Engineer: How does a binder grip a site that combines a strand's polar backbone, greasy helix faces and scattered charges? The target is a tubulin/FtsZ GTPase domain-containing protein from unclassified Burkholderiales, possibly just one domain.

Target sequence: MADTEMVILVAGLGGGTGSGVTPIMARLARAAGALTVATVVTPFEFEGEARSRTADTAIHHLKREADLLVRFSNQELMEATGDGIDQGKFFDLQNQRIAACLCELMNGNANAART

Starting nanobody, numbered sequentially: QVQLQESGGGLVAAGGSLRLSCAASGNTYGIRYMGWYRQAPGKERELVASISSDGSTIYADSVKGRFTISRDNAKNTVYLAMASLKPEDTAVYYCAALSFEVDPTGIIIIRIKRYWGQGTQVTVSS

Analyst: Every structure and outcome here is computed, with no experimental check. The binder's CDR3 loop pairs with the target's strand between Asp3 and Val10, while other binder side chains meet the helical stretch from target Met106 to Arg114. Each variant is compared with the reference, the best design so far.

Engineer: What does Leu98Ile do in the binder's CDR3?

Analyst: The modelled interface improves. Isoleucine keeps leucine's contacts with target Ala110 and Ala113 and adds target Arg114, while binder Tyr33 and Ile112 also gain contacts. Branching nearer the backbone may fit this helix better. This variant becomes the reference.

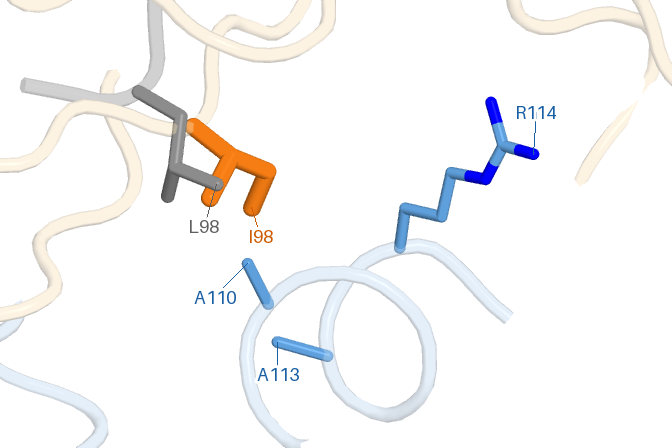
Leu98Ile beside target Ala110, Ala113 and Arg114, with the old side chain gray, the new orange and the target blue. The close-ups each come from a single predicted structure, whose polar contacts are dashed; the text follows the consensus of the predictions, so the two can differ.

Engineer: And Arg32Thr + Ser50Asp + Ile110Met + Ile112Val?

Analyst: A large predicted loss, with no reliable placement of the binder. In the reference, Ile110 and Ile112 pair with the target strand and lean on target Met106, and Ser50 hydrogen-bonds to target Arg114. Valine might underfill its space, but no single replacement can be blamed.

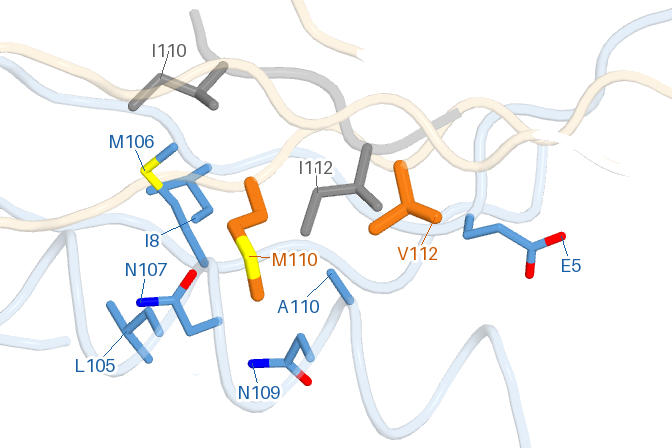
Ile112Val and Ile110Met overlaid on the reference pose, near target Glu5, Ile8 and Met106.

Engineer: What about Tyr33Leu + Ile110Val + Arg111Phe + Tyr115Ala?

Analyst: Predicted affinity falls sharply, and the binding arrangement becomes uncertain. Tyr33, in CDR1, normally covers target Ala110, Asn111 and Arg114; Arg111 touches target Thr4, and Tyr115 target Ala2. Shrinking three side chains together plausibly sacrifices packing.

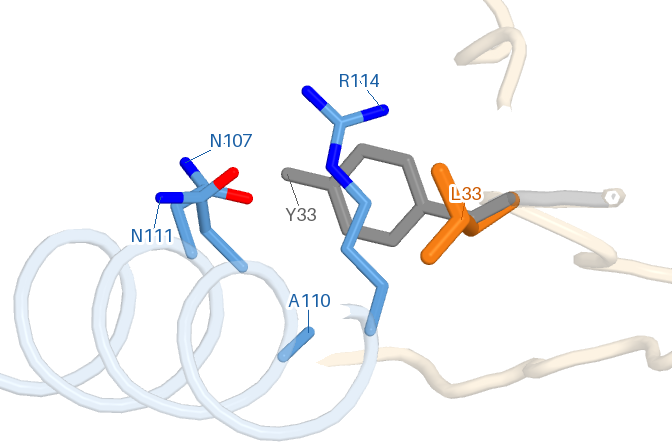
Tyr33Leu overlaid on the reference pose, near target Ala110, Asn111 and Arg114.

Engineer: How does Ile98Tyr + Phe100Trp + Lys113Trp + Arg114Lys fare?

Analyst: The modelled interface deteriorates badly, leaving no dependable pose. Larger rings at 98 and 100 may crowd the helix around target Ala110. Lysine keeps the charge of binder Arg114 but might not reproduce its salt bridge to target Glu5.

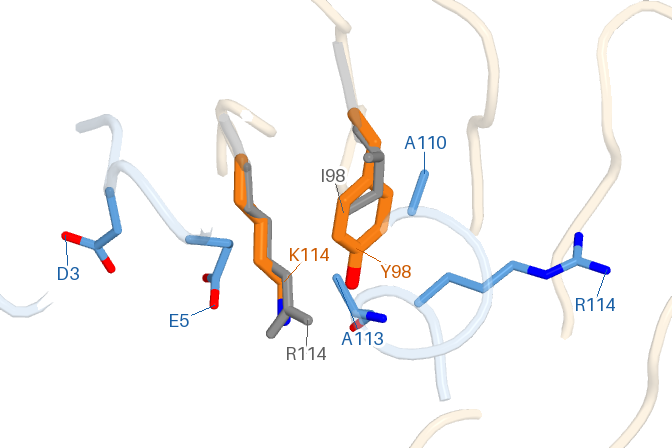
Arg114Lys and Ile98Tyr overlaid on the reference pose, near target Glu5, Ala110 and Ala113.

Engineer: And Ser50Leu alone, in CDR2?

Analyst: It is predicted to weaken binding, and the pose is uncertain. Leucine cannot make serine's side-chain hydrogen bond to target Arg114 and needs more room, which suggests this spot suits something small and polar.

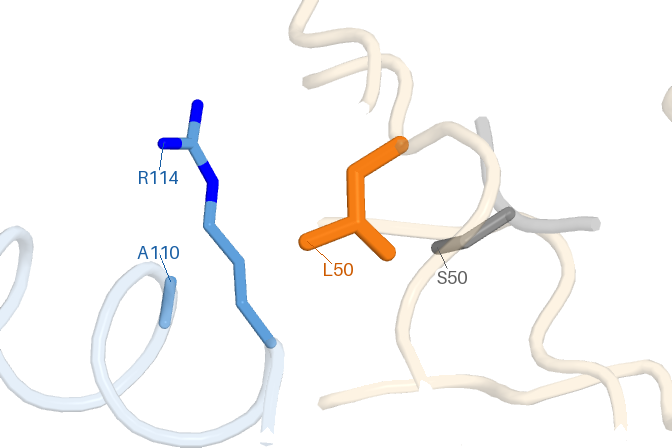
Ser50Leu beside target Ala110 and Arg114.

Engineer: What comes of Tyr33Arg + Ile58Leu + Ile110Thr + Lys113Leu?

Analyst: A steep predicted loss, without a trustworthy pose. Tyr33 and Ile58 both rest against target Arg114 in the reference, so arginine at 33 could bring like charges together. Threonine also makes position 110 more polar beside target Met106. These effects cannot be separated.

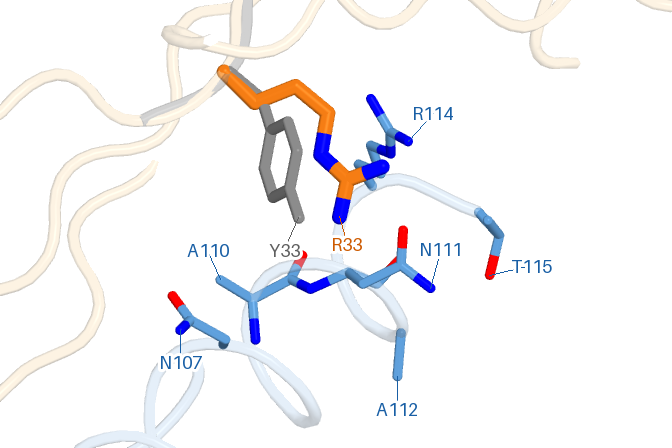
Tyr33Arg overlaid on the reference pose, near target Ala110, Asn111 and Arg114.

Engineer: What about Gly106Leu in CDR3?

Analyst: Predicted affinity is essentially unchanged. Glycine has no consistent contact, and leucine only grazes target Thr17 and Val21, probably burying too little surface to matter. The reference keeps glycine.

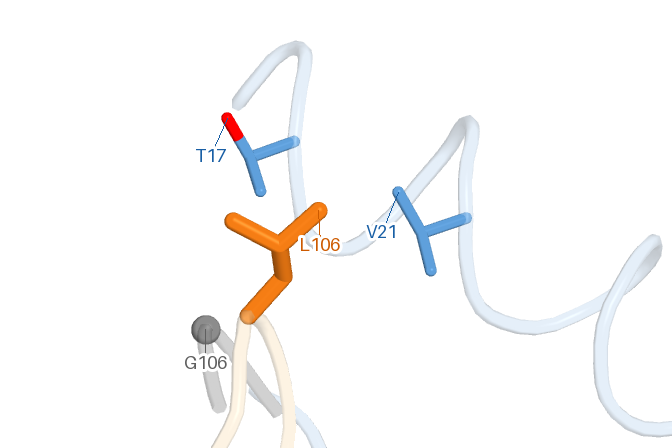
Gly106Leu beside target Thr17 and Val21.

Engineer: And Tyr33Ile + Ser50Asp + Ile107Met + Ile109Arg?

Analyst: This is predicted to weaken binding greatly, and no convincing complex forms. In the reference, Ile107 nestles among target Ala11, Val21, Thr22 and Met25, with Ile109 against target Leu9. Arginine's charge may be costly on that largely nonpolar surface, though the other replacements could contribute.

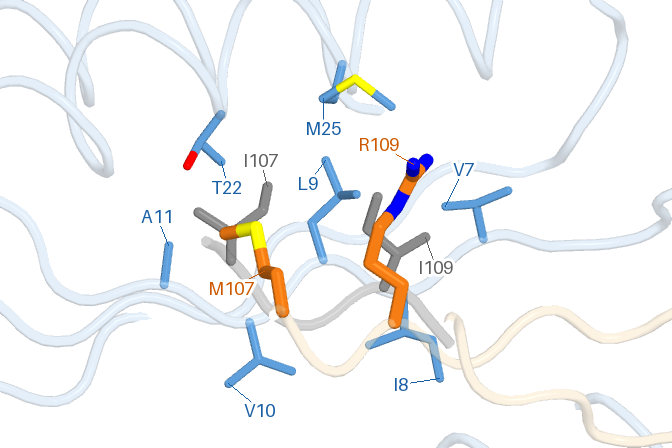
Ile107Met and Ile109Arg overlaid on the reference pose, near target Leu9, Ala11, Thr22 and Met25.

Engineer: How about Arg32Glu + Tyr33Met + Ser56Arg + Ile110Thr?

Analyst: Predicted affinity drops far, with the binder's position unresolved. Arg32 and Ser56 only brush the target in the reference. Losing the Tyr33 ring or the nonpolar bulk of Ile110 is a possible cause, as is new positive charge near target Arg114.

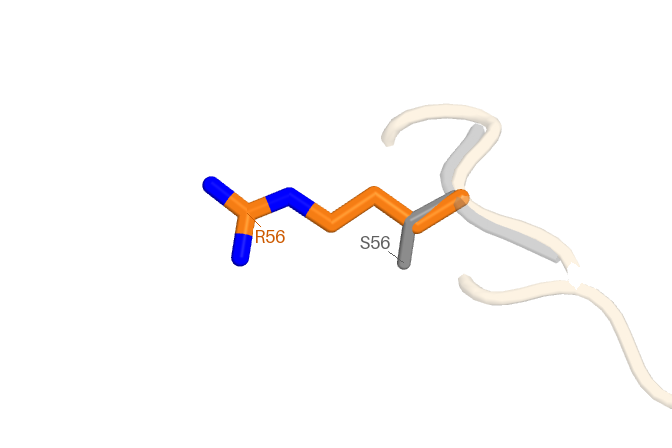
Ser56Arg overlaid on the reference pose, with no target residue close enough to draw.

Engineer: What does Ser52Trp + Ile58Tyr + Ile107Thr + Ile109Met do?

Analyst: The modelled interface deteriorates severely, and its geometry is unreliable. Two large rings replace CDR2 residues bordering target Arg114, while threonine offers less nonpolar surface to target Val21 and Met25. Either crowding or poorer packing could be responsible.

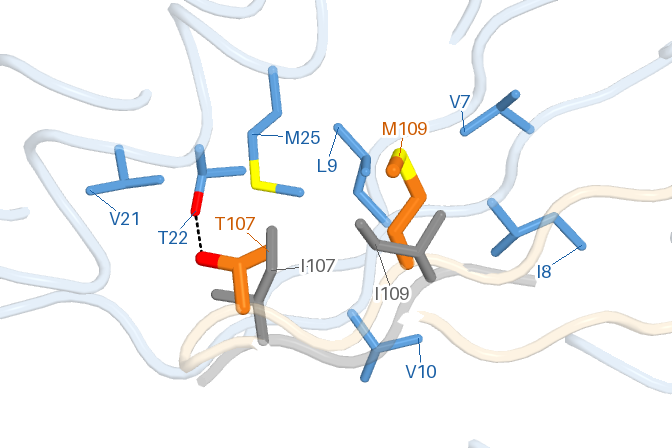
Ile107Thr and Ile109Met near target Leu9, Val21, Thr22 and Met25.

Engineer: And Ile98Gln + Ser99Ala + Pro104Asp + Ile108Leu, all in CDR3?

Analyst: A large predicted gain, making this the reference. Position 98 trades helix packing for hydrogen bonds to target Glu5 and Asn109. Leu108 preserves backbone pairing and packing with target Val10, while 99 and 104 still make no lasting contact.

Elsewhere, binder Arg32 now hydrogen-bonds to the backbone of target Met106, and binder Trp116 bonds to target Asp3, although binder Tyr33, Tyr37 and Phe100 each lose a contact. Glutamine's amide bridging strand and helix is an attractive explanation, but it is never tested alone.

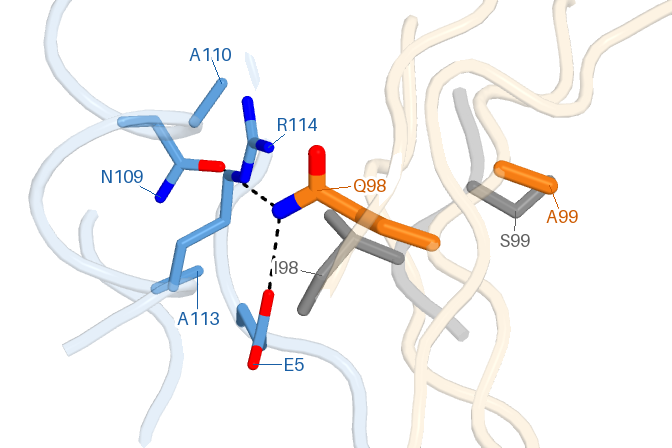
Ile98Gln and Ser99Ala near target Glu5, Asn109 and Ala110.

Engineer: What about Ile110Trp by itself?

Analyst: Predicted affinity falls steeply, and no credible pose remains. Ile110 pairs through its backbone with target Ile8. Tryptophan could in principle do the same, so its bulk probably disrupts the fit.

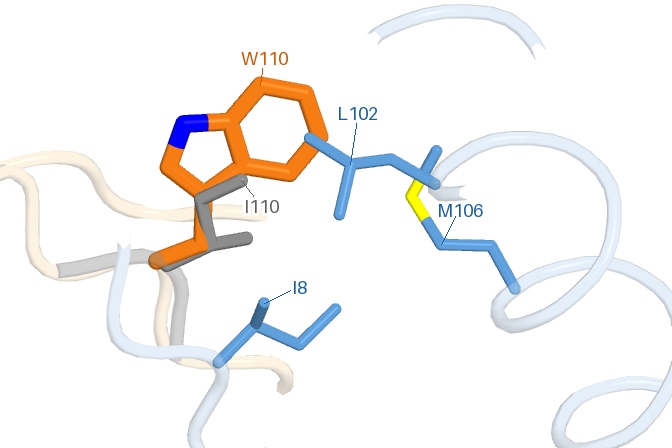
Ile110Trp beside target Ile8, Leu102 and Met106.

Engineer: And Arg32Lys + Ser56Pro + Ile107Met + Ile112Pro?

Analyst: A heavy predicted loss, with the docking left in doubt. Ile112 makes backbone hydrogen bonds to target Glu5 and Met6. Proline lacks a backbone NH and may break that pairing, though lysine could also forfeit Arg32's bond to target Met106.

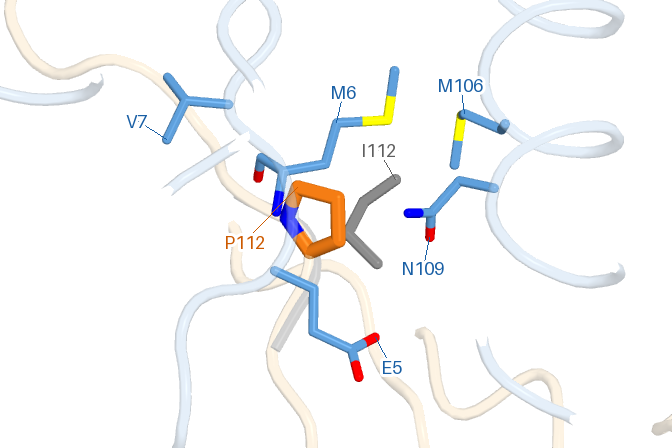
Ile112Pro overlaid on the reference pose, near target Glu5, Met6 and Met106.

Engineer: How does Tyr115Asp fare, at the end of CDR3?

Analyst: The modelled interface deteriorates. A ring resting on target Ala2 gives way to a negative charge near target Asp3, which likely repels it. Hydrogen bonds from binder Gln98 to target Asn109 and binder Trp116 to target Asp3 also disappear.

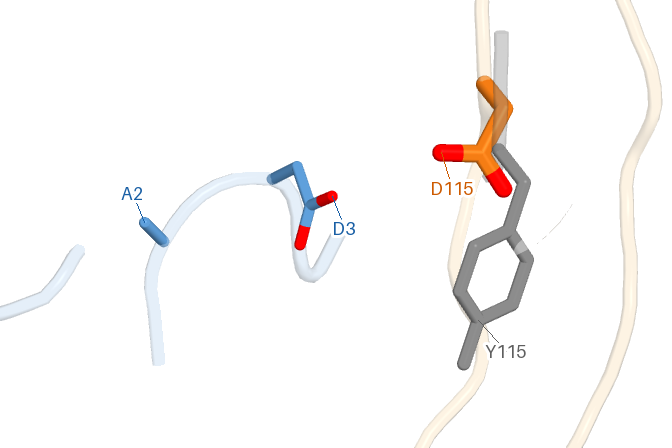
Tyr115Asp beside target Ala2 and Asp3.

Engineer: What of Tyr33Trp + Phe100Met + Val102Ile + Gly106Leu?

Analyst: It is predicted to strengthen binding and becomes the reference. Position 33 shifts from target Ala110 to Ala113 while staying against target Arg114, whose flat guanidinium may suit a broader ring. Met100 keeps the contact with target Met106, Ile102 stays clear, and Leu106 again skims target Thr17 and Val21. Binder Ile107 gains target Leu9, while Ile112 loses target Asn109. No single replacement can take the credit.

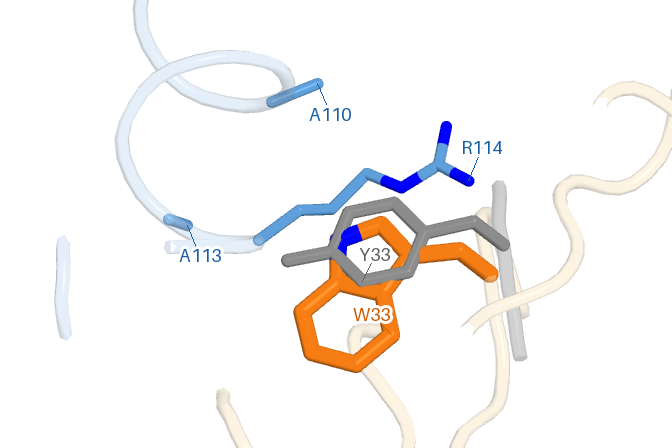
Tyr33Trp beside target Ala110, Ala113 and Arg114.

Engineer: And Arg32Asn + Ser56Gly + Ile107Pro + Leu108Pro?

Analyst: Predicted affinity falls a long way. Asn32 loses arginine's hold on target Met106. Pro107 keeps target Ala11 and gains Met25, but gives up Leu9, Val21 and Thr22. Pro108 retains a backbone bond to target Val10 without packing against it. Small packing gains at binder Trp33 and Ile110 apparently cannot compensate.

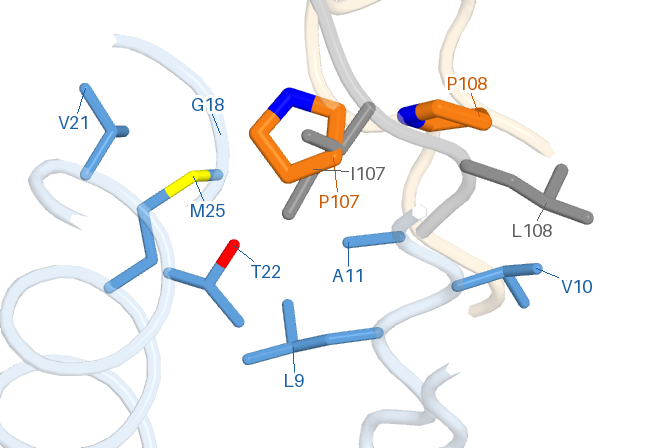
Ile107Pro and Leu108Pro near target Leu9, Val10, Val21 and Thr22.

Engineer: Which design comes out best overall?

Analyst: The one carrying Tyr33Trp + Leu98Gln + Ser99Ala + Phe100Met + Val102Ile + Pro104Asp + Gly106Leu + Ile108Leu, a large predicted gain over the start, with a confidently modelled interface.

Its sequence: QVQLQESGGGLVAAGGSLRLSCAASGNTYGIRWMGWYRQAPGKERELVASISSDGSTIYADSVKGRFTISRDNAKNTVYLAMASLKPEDTAVYYCAAQAMEIDDTLILIIRIKRYWGQGTQVTVSS

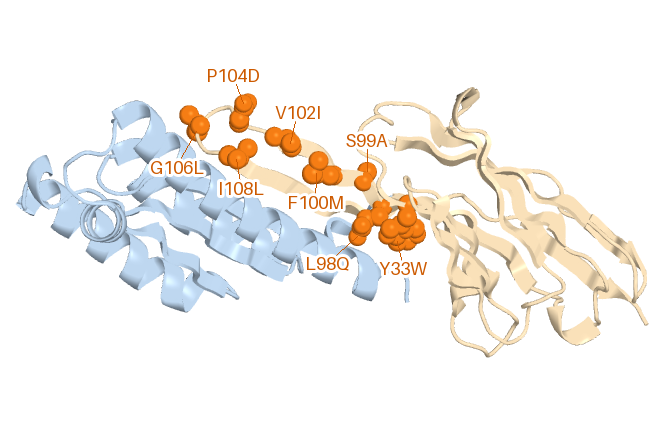
The final complex, with the target pale blue, the binder pale orange and side chains differing from the start as orange spheres.

Engineer: So what does this target want from a binder?

Analyst: The predictions favor a CDR3 that pairs with the target strand through binder positions 108, 110, 112 and 114, with medium-sized nonpolar side chains at 107 to 110 and 112. Near target Glu5, they favor binder Arg114 for a salt bridge and Gln98 for hydrogen bonds. Around target Arg114, the best design has an aromatic at 33, a small hydrogen-bonding residue at 50 and isoleucine at 58, while binder Arg32 and Met100 hold target Met106.

Single replacements argue against tryptophan at 110, leucine at 50 and aspartate at 115. Less certainly, because they come only in combinations, the predictions disfavor prolines in the pairing segment, charge at 109 and loss of the ring at 33.